Reading mutations in a two-helix minibinder against a Mur ligase C-terminal domain

The target is the Mur ligase C-terminal domain-containing protein from Bacteria, which may be one domain of a longer chain.
Target sequence: MGRWQTIGNNPRIVCDTGHNEAGIAQILEQINSIPYKKLHIVFGVVDDKNIDSILTMLPKEATYYFCKASIPRALDEKILFEKAAKFNLNGNSFKNVELALESARQNAQKEDFIFVGGSTFVVADLLELGS
The binder is a minibinder of 65 residues, and it serves as the first incumbent.
Starting binder sequence: SEERLRVLQQDYKDFLKEFEENKQILEAEAQRTGSAESYDAVRRLFRKAELATKFFAPLFKQVLQ

Folding the sequences together gives this model.
Amino acid sequence: MGRWQTIGNNPRIVCDTGHNEAGIAQILEQINSIPYKKLHIVFGVVDDKNIDSILTMLPKEATYYFCKASIPRALDEKILFEKAAKFNLNGNSFKNVELALESARQNAQKEDFIFVGGSTFVVADLLELGS
Amino acid sequence: SEERLRVLQQDYKDFLKEFEENKQILEAEAQRTGSAESYDAVRRLFRKAELATKFFAPLFKQVLQ
């Protein structure tokens, strides 16, 4: 639960709680093993330390949906978006996980892939929506 | 594998730290204001933490069986 968990199909939607460099690297290897037309990444972080190293790792060809988990210490989604833009990550910012995922679903075709992650609390907010 | 378990153990430690930090902020706000909204925010954090604890179930399998 919460580790490479499929939560939807057509398009495939997967969540994972990985958030450090090792966790992100493993997630990207799994994403690269999957055939898809376009990649959509719903992403929010709690801590802004080491965020530059994480943003460097993220694929530039994906469309990003930056969001803030429903906890006070989560990084502001506009700040995250602005930081990511300096690393040529294209997308937008959304106030919460629900709005970000809805935008990703609206933009995605059935052959696309949607990944949701960046923190445990982003995934927790996501799974709460499905309950 | 041992590497995947080690990553999960670190994730659990990070989660506990993040939970504690957010709990302290919300509890301080509830103490300061006494408002229904601030108490509700604390309750929502605990519910979210309860859900998130399930993400770490593999760390506790040996204890259950």
């Amino acid at each position: 639960m919460g580790r490479w968990q499929t939560i939807g199909n057509n398009p495939r939607i997967v969540c994972d709680t990985g958030h450090n460099e090792a966790g992100i690297a493993q997630i990207l290897e799994q994403i690269n093993s999957i055939p898809y037309k376009k990649l959509h990444i719903v992403f929010g972080v709690v801590d802004d330390k080491n965020i530059d190293s994480i943003l460097t790792m993220l694929p530039k060809e994906a469309t990003y949906y930056f969001c803030k988990a429903s906890i006070p210490r989560a990084l502001d989604e506009k700040i995250l978006f602005e930081k990511a833009a300096k690393f040529n990550l294209n997308g937008n910012s959304f106030k919460n996980v629900e709005l970000a995922l809805e935008s990703a679903r609206q933009n995605a075709q059935k052959e696309d892939f949607i990944f949701v992650g960046g923190s445990t609390f982003v995934v927790a907010d996501l799974l709460e929506l499905g309950s | 594998s041992e590497e995947r378990l080690r990553v999960l153990q670190q994730d659990y430690k990070d989660f506990l730290k993040e939970f504690e930090e957010n709990k302290q902020i919300l509890e301080a706000e509830a103490q300061r204001t006494g408002s229904a909204e601030s108490y509700d925010a604390v309750r929502r954090l605990f519910r979210k933490a309860e859900l998130a604890t399930k993400f770490f179930a593999p760390l506790f399998k040996q204890v259950l069986q």
Every structure and every outcome here is computed; nothing has been measured in the laboratory.

The first mutant is E21Y + N22F + K54I. With these mutations installed, the binder is predicted to prove inferior to the incumbent, which stays. E21 and N22 sit on the binder's helix 1, over a target loop. In the incumbent, E21 forms a salt bridge with the target's R73, while N22 packs against I71, P72 and R73 and hydrogen-bonds to the backbone of R73. Y21 makes no steady contact. F22 still packs on I71 and R73, and adds V46 and A74, but cannot make N22's side-chain hydrogen bond. K54, on helix 2, only grazes the target's M1, and I54 loses even that. The binder's E29 picks up a salt bridge with R73, which apparently does not compensate. The likeliest reason is lost polar pairing at R73, though three mutations share the blame.

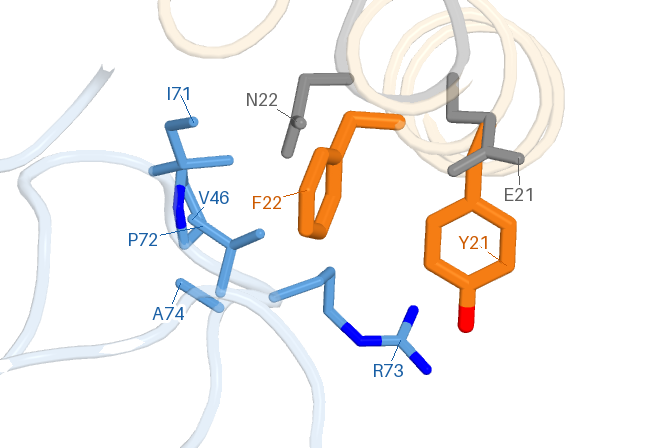
Close-up of E21Y and N22F, with the old side chains in gray, the new ones in orange and the target's V46, I71, P72, R73 and A74 in blue. The close-ups each come from a single predicted structure, whose polar contacts are dashed; the description keeps to bonds found in a majority of the models.

The next mutant is E21Y + N22W. The pair likely disfavors complex formation, and the predicted loss is large, so the incumbent stays. The old contacts are those just described: the salt bridge from E21 to the target's R73, and N22's packing and hydrogen bond on the same loop. For the mutant, the model settles on no binding pose it can trust, so there are no new contacts to read. A plausible inference is that two large aromatic rings cannot replace a charge and a compact amide here, but the two mutations are not separated.

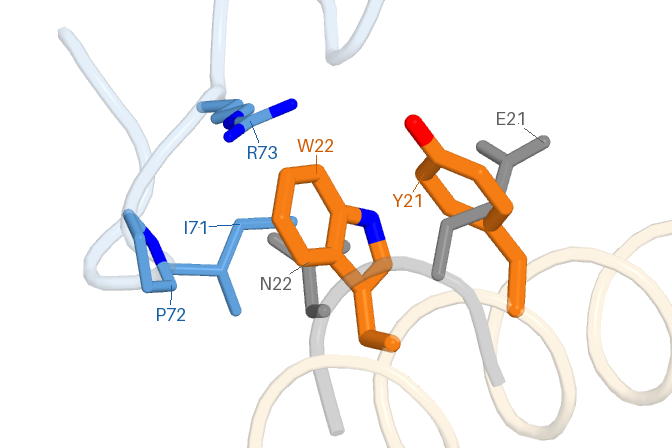
Close-up of E21Y and N22W beside the target's I71, P72 and R73.

Now take D11N + Q62R. The pair is likely, relative to the incumbent, beneficial for binding the target, so this mutant becomes the new incumbent. D11, on helix 1, forms a salt bridge with the target's R3 and packs on H19, both in loops. N11 keeps the packing on H19 but gives up the salt bridge. Position 62, near the end of helix 2, has no steady target contact before or after. The contacts therefore do not explain the predicted gain, and neither mutation can claim it alone.

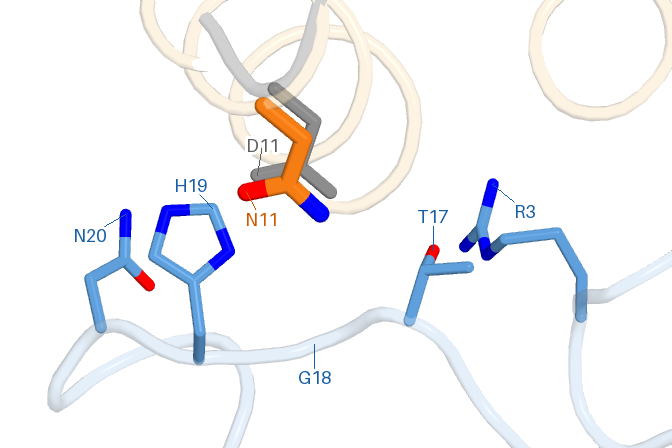
Close-up of D11N beside the target's R3, T17, G18, H19 and N20.

The next mutant, D14S + F19E, again changes helix 1. Its modelled effect on target engagement is a large reduction relative to the incumbent, which is kept. D14 hydrogen-bonds to the target's H19 and packs on it; F19 only brushes the target's F121. No reliable pose emerges for the mutant. Serine is smaller than aspartate and uncharged, which may weaken the hold on H19, but the charge brought in by F19E could matter just as much.

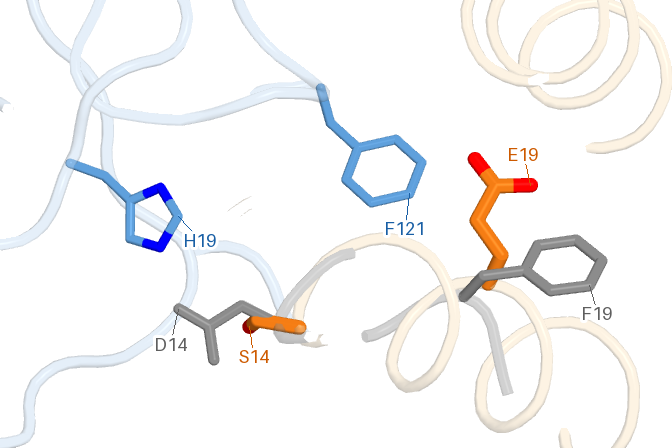
Close-up of D14S and F19E, with the mutant laid onto the earlier design's pose, beside the target's H19 and F121.

F15I is a single mutation, so its result can be read directly. With it, the predicted association of this binder with the target seems to deteriorate badly, and the incumbent stands. F15 lies on helix 1 and packs on T120 and F121 of a target helix. With I15 the model finds no dependable pose. Isoleucine is still greasy, so hydrophobicity alone does not seem to be enough; the flat aromatic ring is probably what the target's F121 favors.

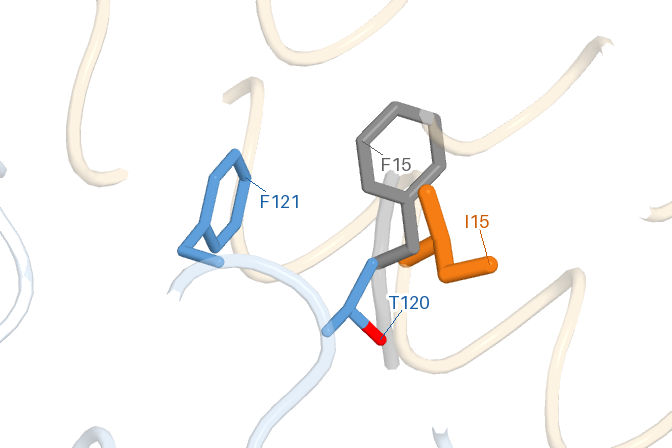
Close-up of F15I beside the target's T120 and F121.

F15R + F55L changes one residue on each helix. With both installed, the binder is predicted to prove far inferior, and the incumbent remains. F15 has the contacts just given. F55, on helix 2, fills a broad patch made by the target's M1, G2, T17, T120, V123, A124 and L127. The mutant again has no trustworthy pose. Arginine puts a charge where a ring packed against a ring, and leucine is smaller than phenylalanine; either change could do the damage.

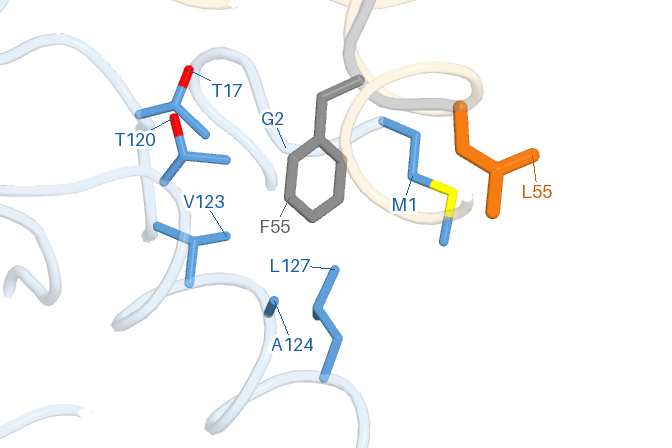
Close-up of F55L, with the mutant laid onto the earlier design's pose, beside the target's M1, G2, T17, T120, V123, A124 and L127.

N22M + R47M follows. This pair likely disfavors complex formation, by a wide predicted margin, and the incumbent is unchanged. M22 still packs on the target's I71, P72 and R73 and also touches F121, but its side chain cannot form N22's hydrogen bond to the backbone of R73. The neighboring I25 loses its packing on P72. R47, on helix 2, only grazes the target's E128, and M47 does not reach it. The missing hydrogen bond is a reasonable suspect, since the packing at position 22 is not reduced.

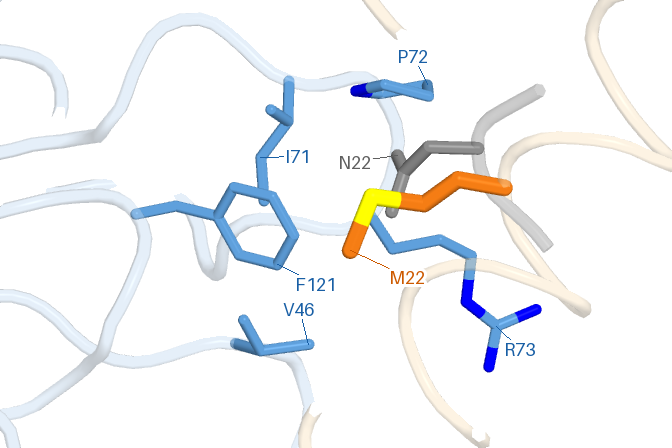
Close-up of N22M beside the target's V46, I71, P72, R73 and F121.

K48I changes one residue on helix 2. It is likely, relative to the incumbent, neutral for binding the target, so the incumbent is retained. K48 looks busy: it hydrogen-bonds to the target's S70, forms salt bridges with D125 and E128, and packs on F121 and A124. I48 only skims these residues, while the binder's E18 gains packing on F121. Lysine's visible polar contacts seem to add little net benefit, perhaps because a charged side chain must give up water to make them.

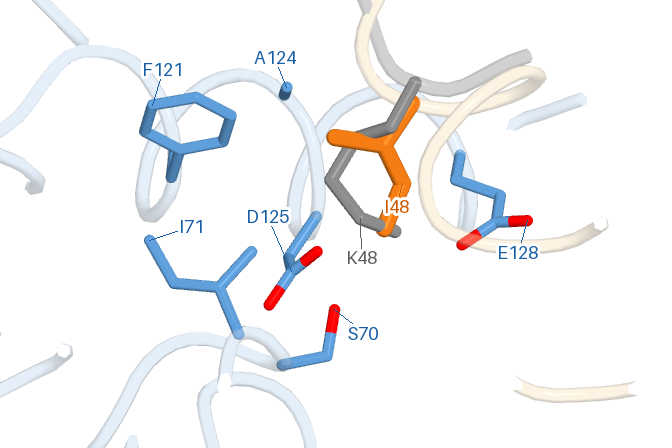
Close-up of K48I beside the target's S70, I71, F121, A124, D125 and E128.

E18I + F19I sits on helix 1. The modelled effect on target engagement is a severe reduction relative to the incumbent, which stays in place. E18 packs on the target's V46, and F19 touches F121 only lightly. No confident complex is predicted for the mutant. The small contacts of the old residues do not account for so large a drop, and the pair cannot be untangled.

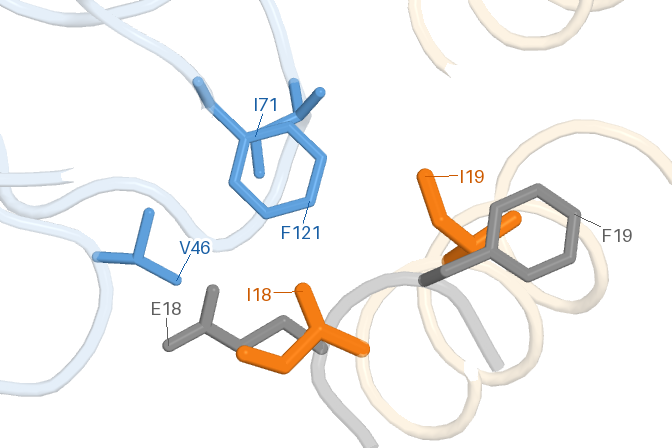
Close-up of E18I and F19I beside the target's V46, I71 and F121.

With R4T + I25L, the predicted association of this binder with the target seems to hold at about the same level, and the incumbent carries on. R4, near the start of helix 1, barely meets the target's R3 and Q26; T4 barely meets Q26. At position 25, isoleucine and leucine both pack on the target's P72 and R73. They are similar in size and equally nonpolar, which fits the small effect.

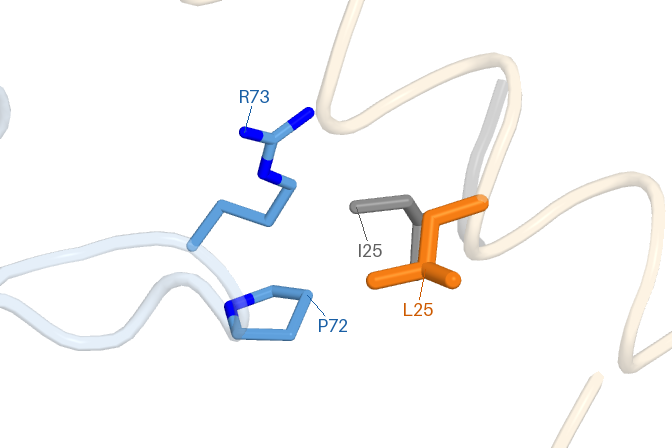
Close-up of I25L beside the target's P72 and R73.

P58L is a single mutation on helix 2. With it installed, the binder is predicted to prove superior, and it becomes the new incumbent. P58 has no steady target contact, and L58 only grazes the target's Q5. The changes lie mostly elsewhere: F55 gains C15 but loses M1 and G2, F56 gains T17, L45 gains F121, and L8 loses R3. Leucine suits a helix better than proline does, so the benefit may come through the binder's own shape.

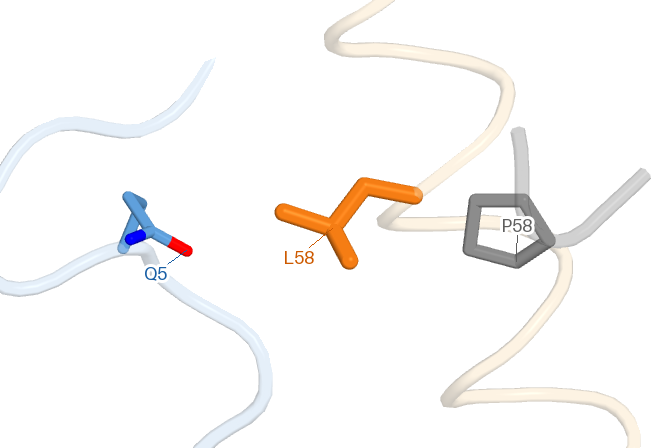
Close-up of P58L, with the old binder laid onto the new pose, beside the target's Q5.

F56Q, also alone, likely disfavors complex formation, and the incumbent keeps its place. F56 packs on the target's T17 and T120. Q56 trades that packing for a hydrogen bond to T17, while K48 gains packing on S70. The single new hydrogen bond probably does not repay the lost nonpolar surface.

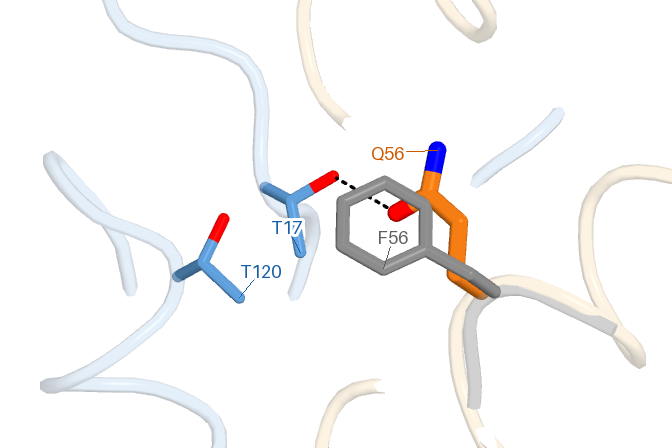
Close-up of F56Q beside the target's T17 and T120.

F15N + F55Y revisits two aromatic positions. The pair is likely, relative to the incumbent, strongly detrimental to binding the target, and the incumbent stays. F15 packs on the target's T120 and F121; F55 now packs on Q5, C15, T17, V123 and L127. The mutant has no credible pose. Asparagine is small and polar where a ring was packed, a probable cause, though the hydroxyl added at position 55 is not cleared.

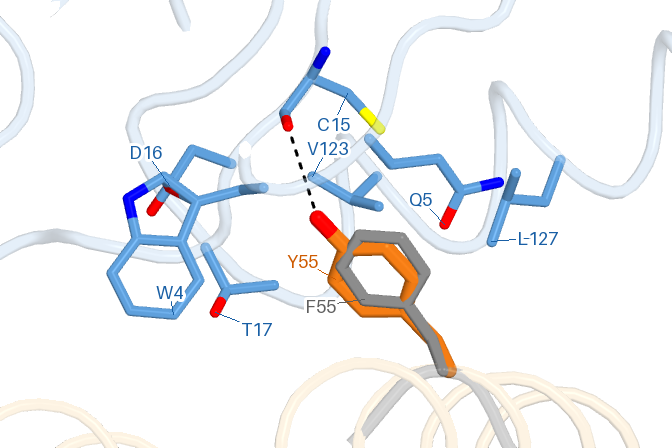
Close-up of F55Y beside the target's W4, Q5, C15, D16, T17, V123 and L127.

For N11Y + R62D, the modelled effect on target engagement is a reduction relative to the incumbent, which is kept. Y11 actually gains contacts: it packs on the target's G18 and H19 and hydrogen-bonds to the backbone of G23. R62, which in this incumbent hydrogen-bonds to Q5 and to the backbone of W4, is replaced by an aspartate that touches nothing steadily. The loss of those hydrogen bonds is the simplest explanation, but not a proven one.

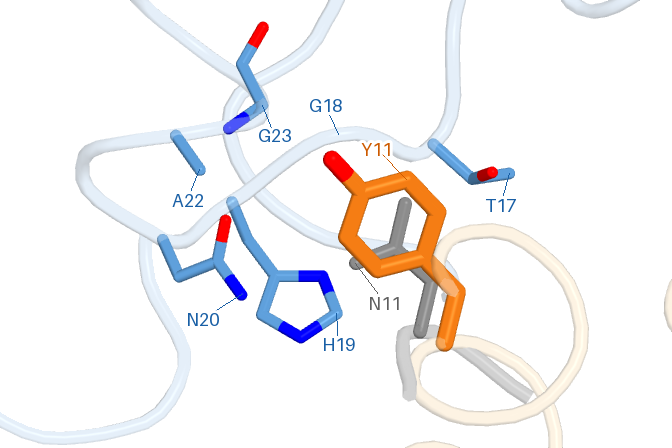
Close-up of N11Y beside the target's T17, G18, H19, N20, A22 and G23.

With E3D + L26K, the predicted association of this binder with the target seems to deteriorate sharply, and the incumbent remains. Position 3 barely meets the target's Q26 either way. L26 packs on P72, and so does K26, while L45 loses its packing on F121. The probable problem is a charged lysine in a nonpolar contact.

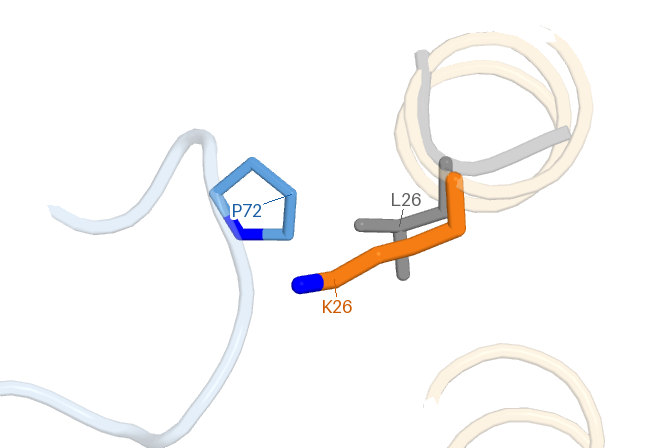
Close-up of L26K beside the target's P72.

R4V + F15Y + L59I changes three positions. With all three installed, the binder is predicted to prove superior, and it becomes the incumbent. V4 and I59 both pack on the target's R3, which R4 and L59 only grazed. Y15 keeps the packing on T120 and F121, as expected for another aromatic ring. N11 gains hydrogen bonds to R3 and to the backbone of G18. The gain belongs to the set, since no mutant separates its members.

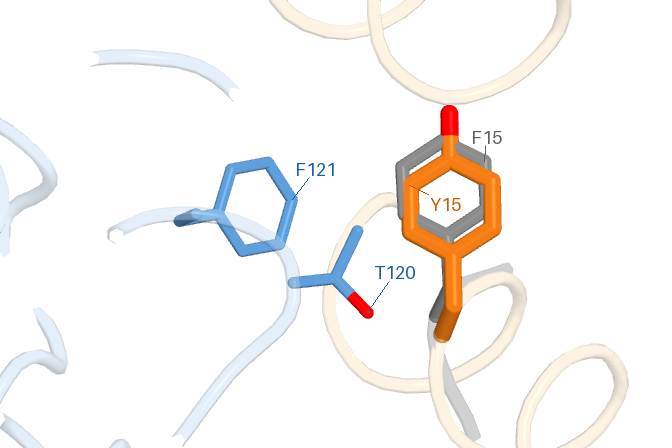
Close-up of F15Y beside the target's T120 and F121.

This last mutant is the best overall, and is predicted to be far better than the starting binder.
Final binder sequence: SEEVLRVLQQNYKDYLKEFEENKQILEAEAQRTGSAESYDAVRRLFRKAELATKFFALIFKRVLQ

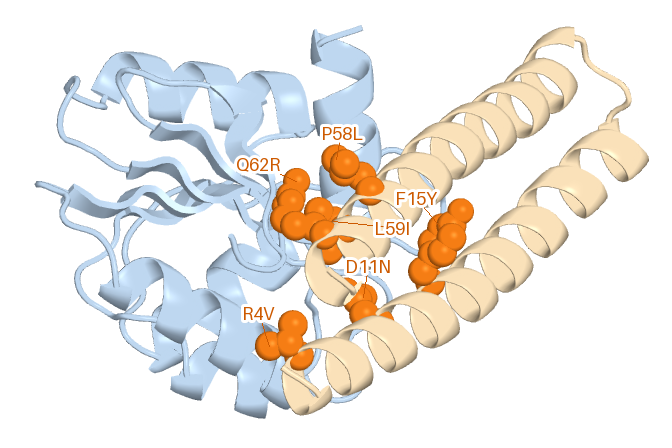
The whole final complex, with the target in pale blue, the binder in pale orange and the side chains that differ from the start as orange spheres.

What does this target want from a binder? The predictions favor an aromatic residue at position 15, against the target's T120 and F121: phenylalanine and tyrosine are both compatible with good designs, while isoleucine alone fails badly. On helix 2, they favor phenylalanine at 56, and probably at 55, where leucine and tyrosine were tried only alongside changes at 15. Around the target's I71, P72 and R73, they favor asparagine at 22, with its hydrogen bond to the backbone of R73; phenylalanine, tryptophan and methionine all do worse there, though always in company. Glutamate at 21 suits the positive R73, with the same caution. Position 25 accepts isoleucine or leucine, and position 26 probably wants to stay nonpolar. Aspartate at 14 pairs with H19, and arginine at 62 reaches W4 and Q5; both seem worth keeping, though neither was tested alone. Position 48 is more forgiving, since isoleucine does about as well as lysine. At 58, leucine is favored over proline despite little direct contact. The things to avoid are shrinking or charging the aromatic patch, and trading the polar contacts at R73 for greasy bulk.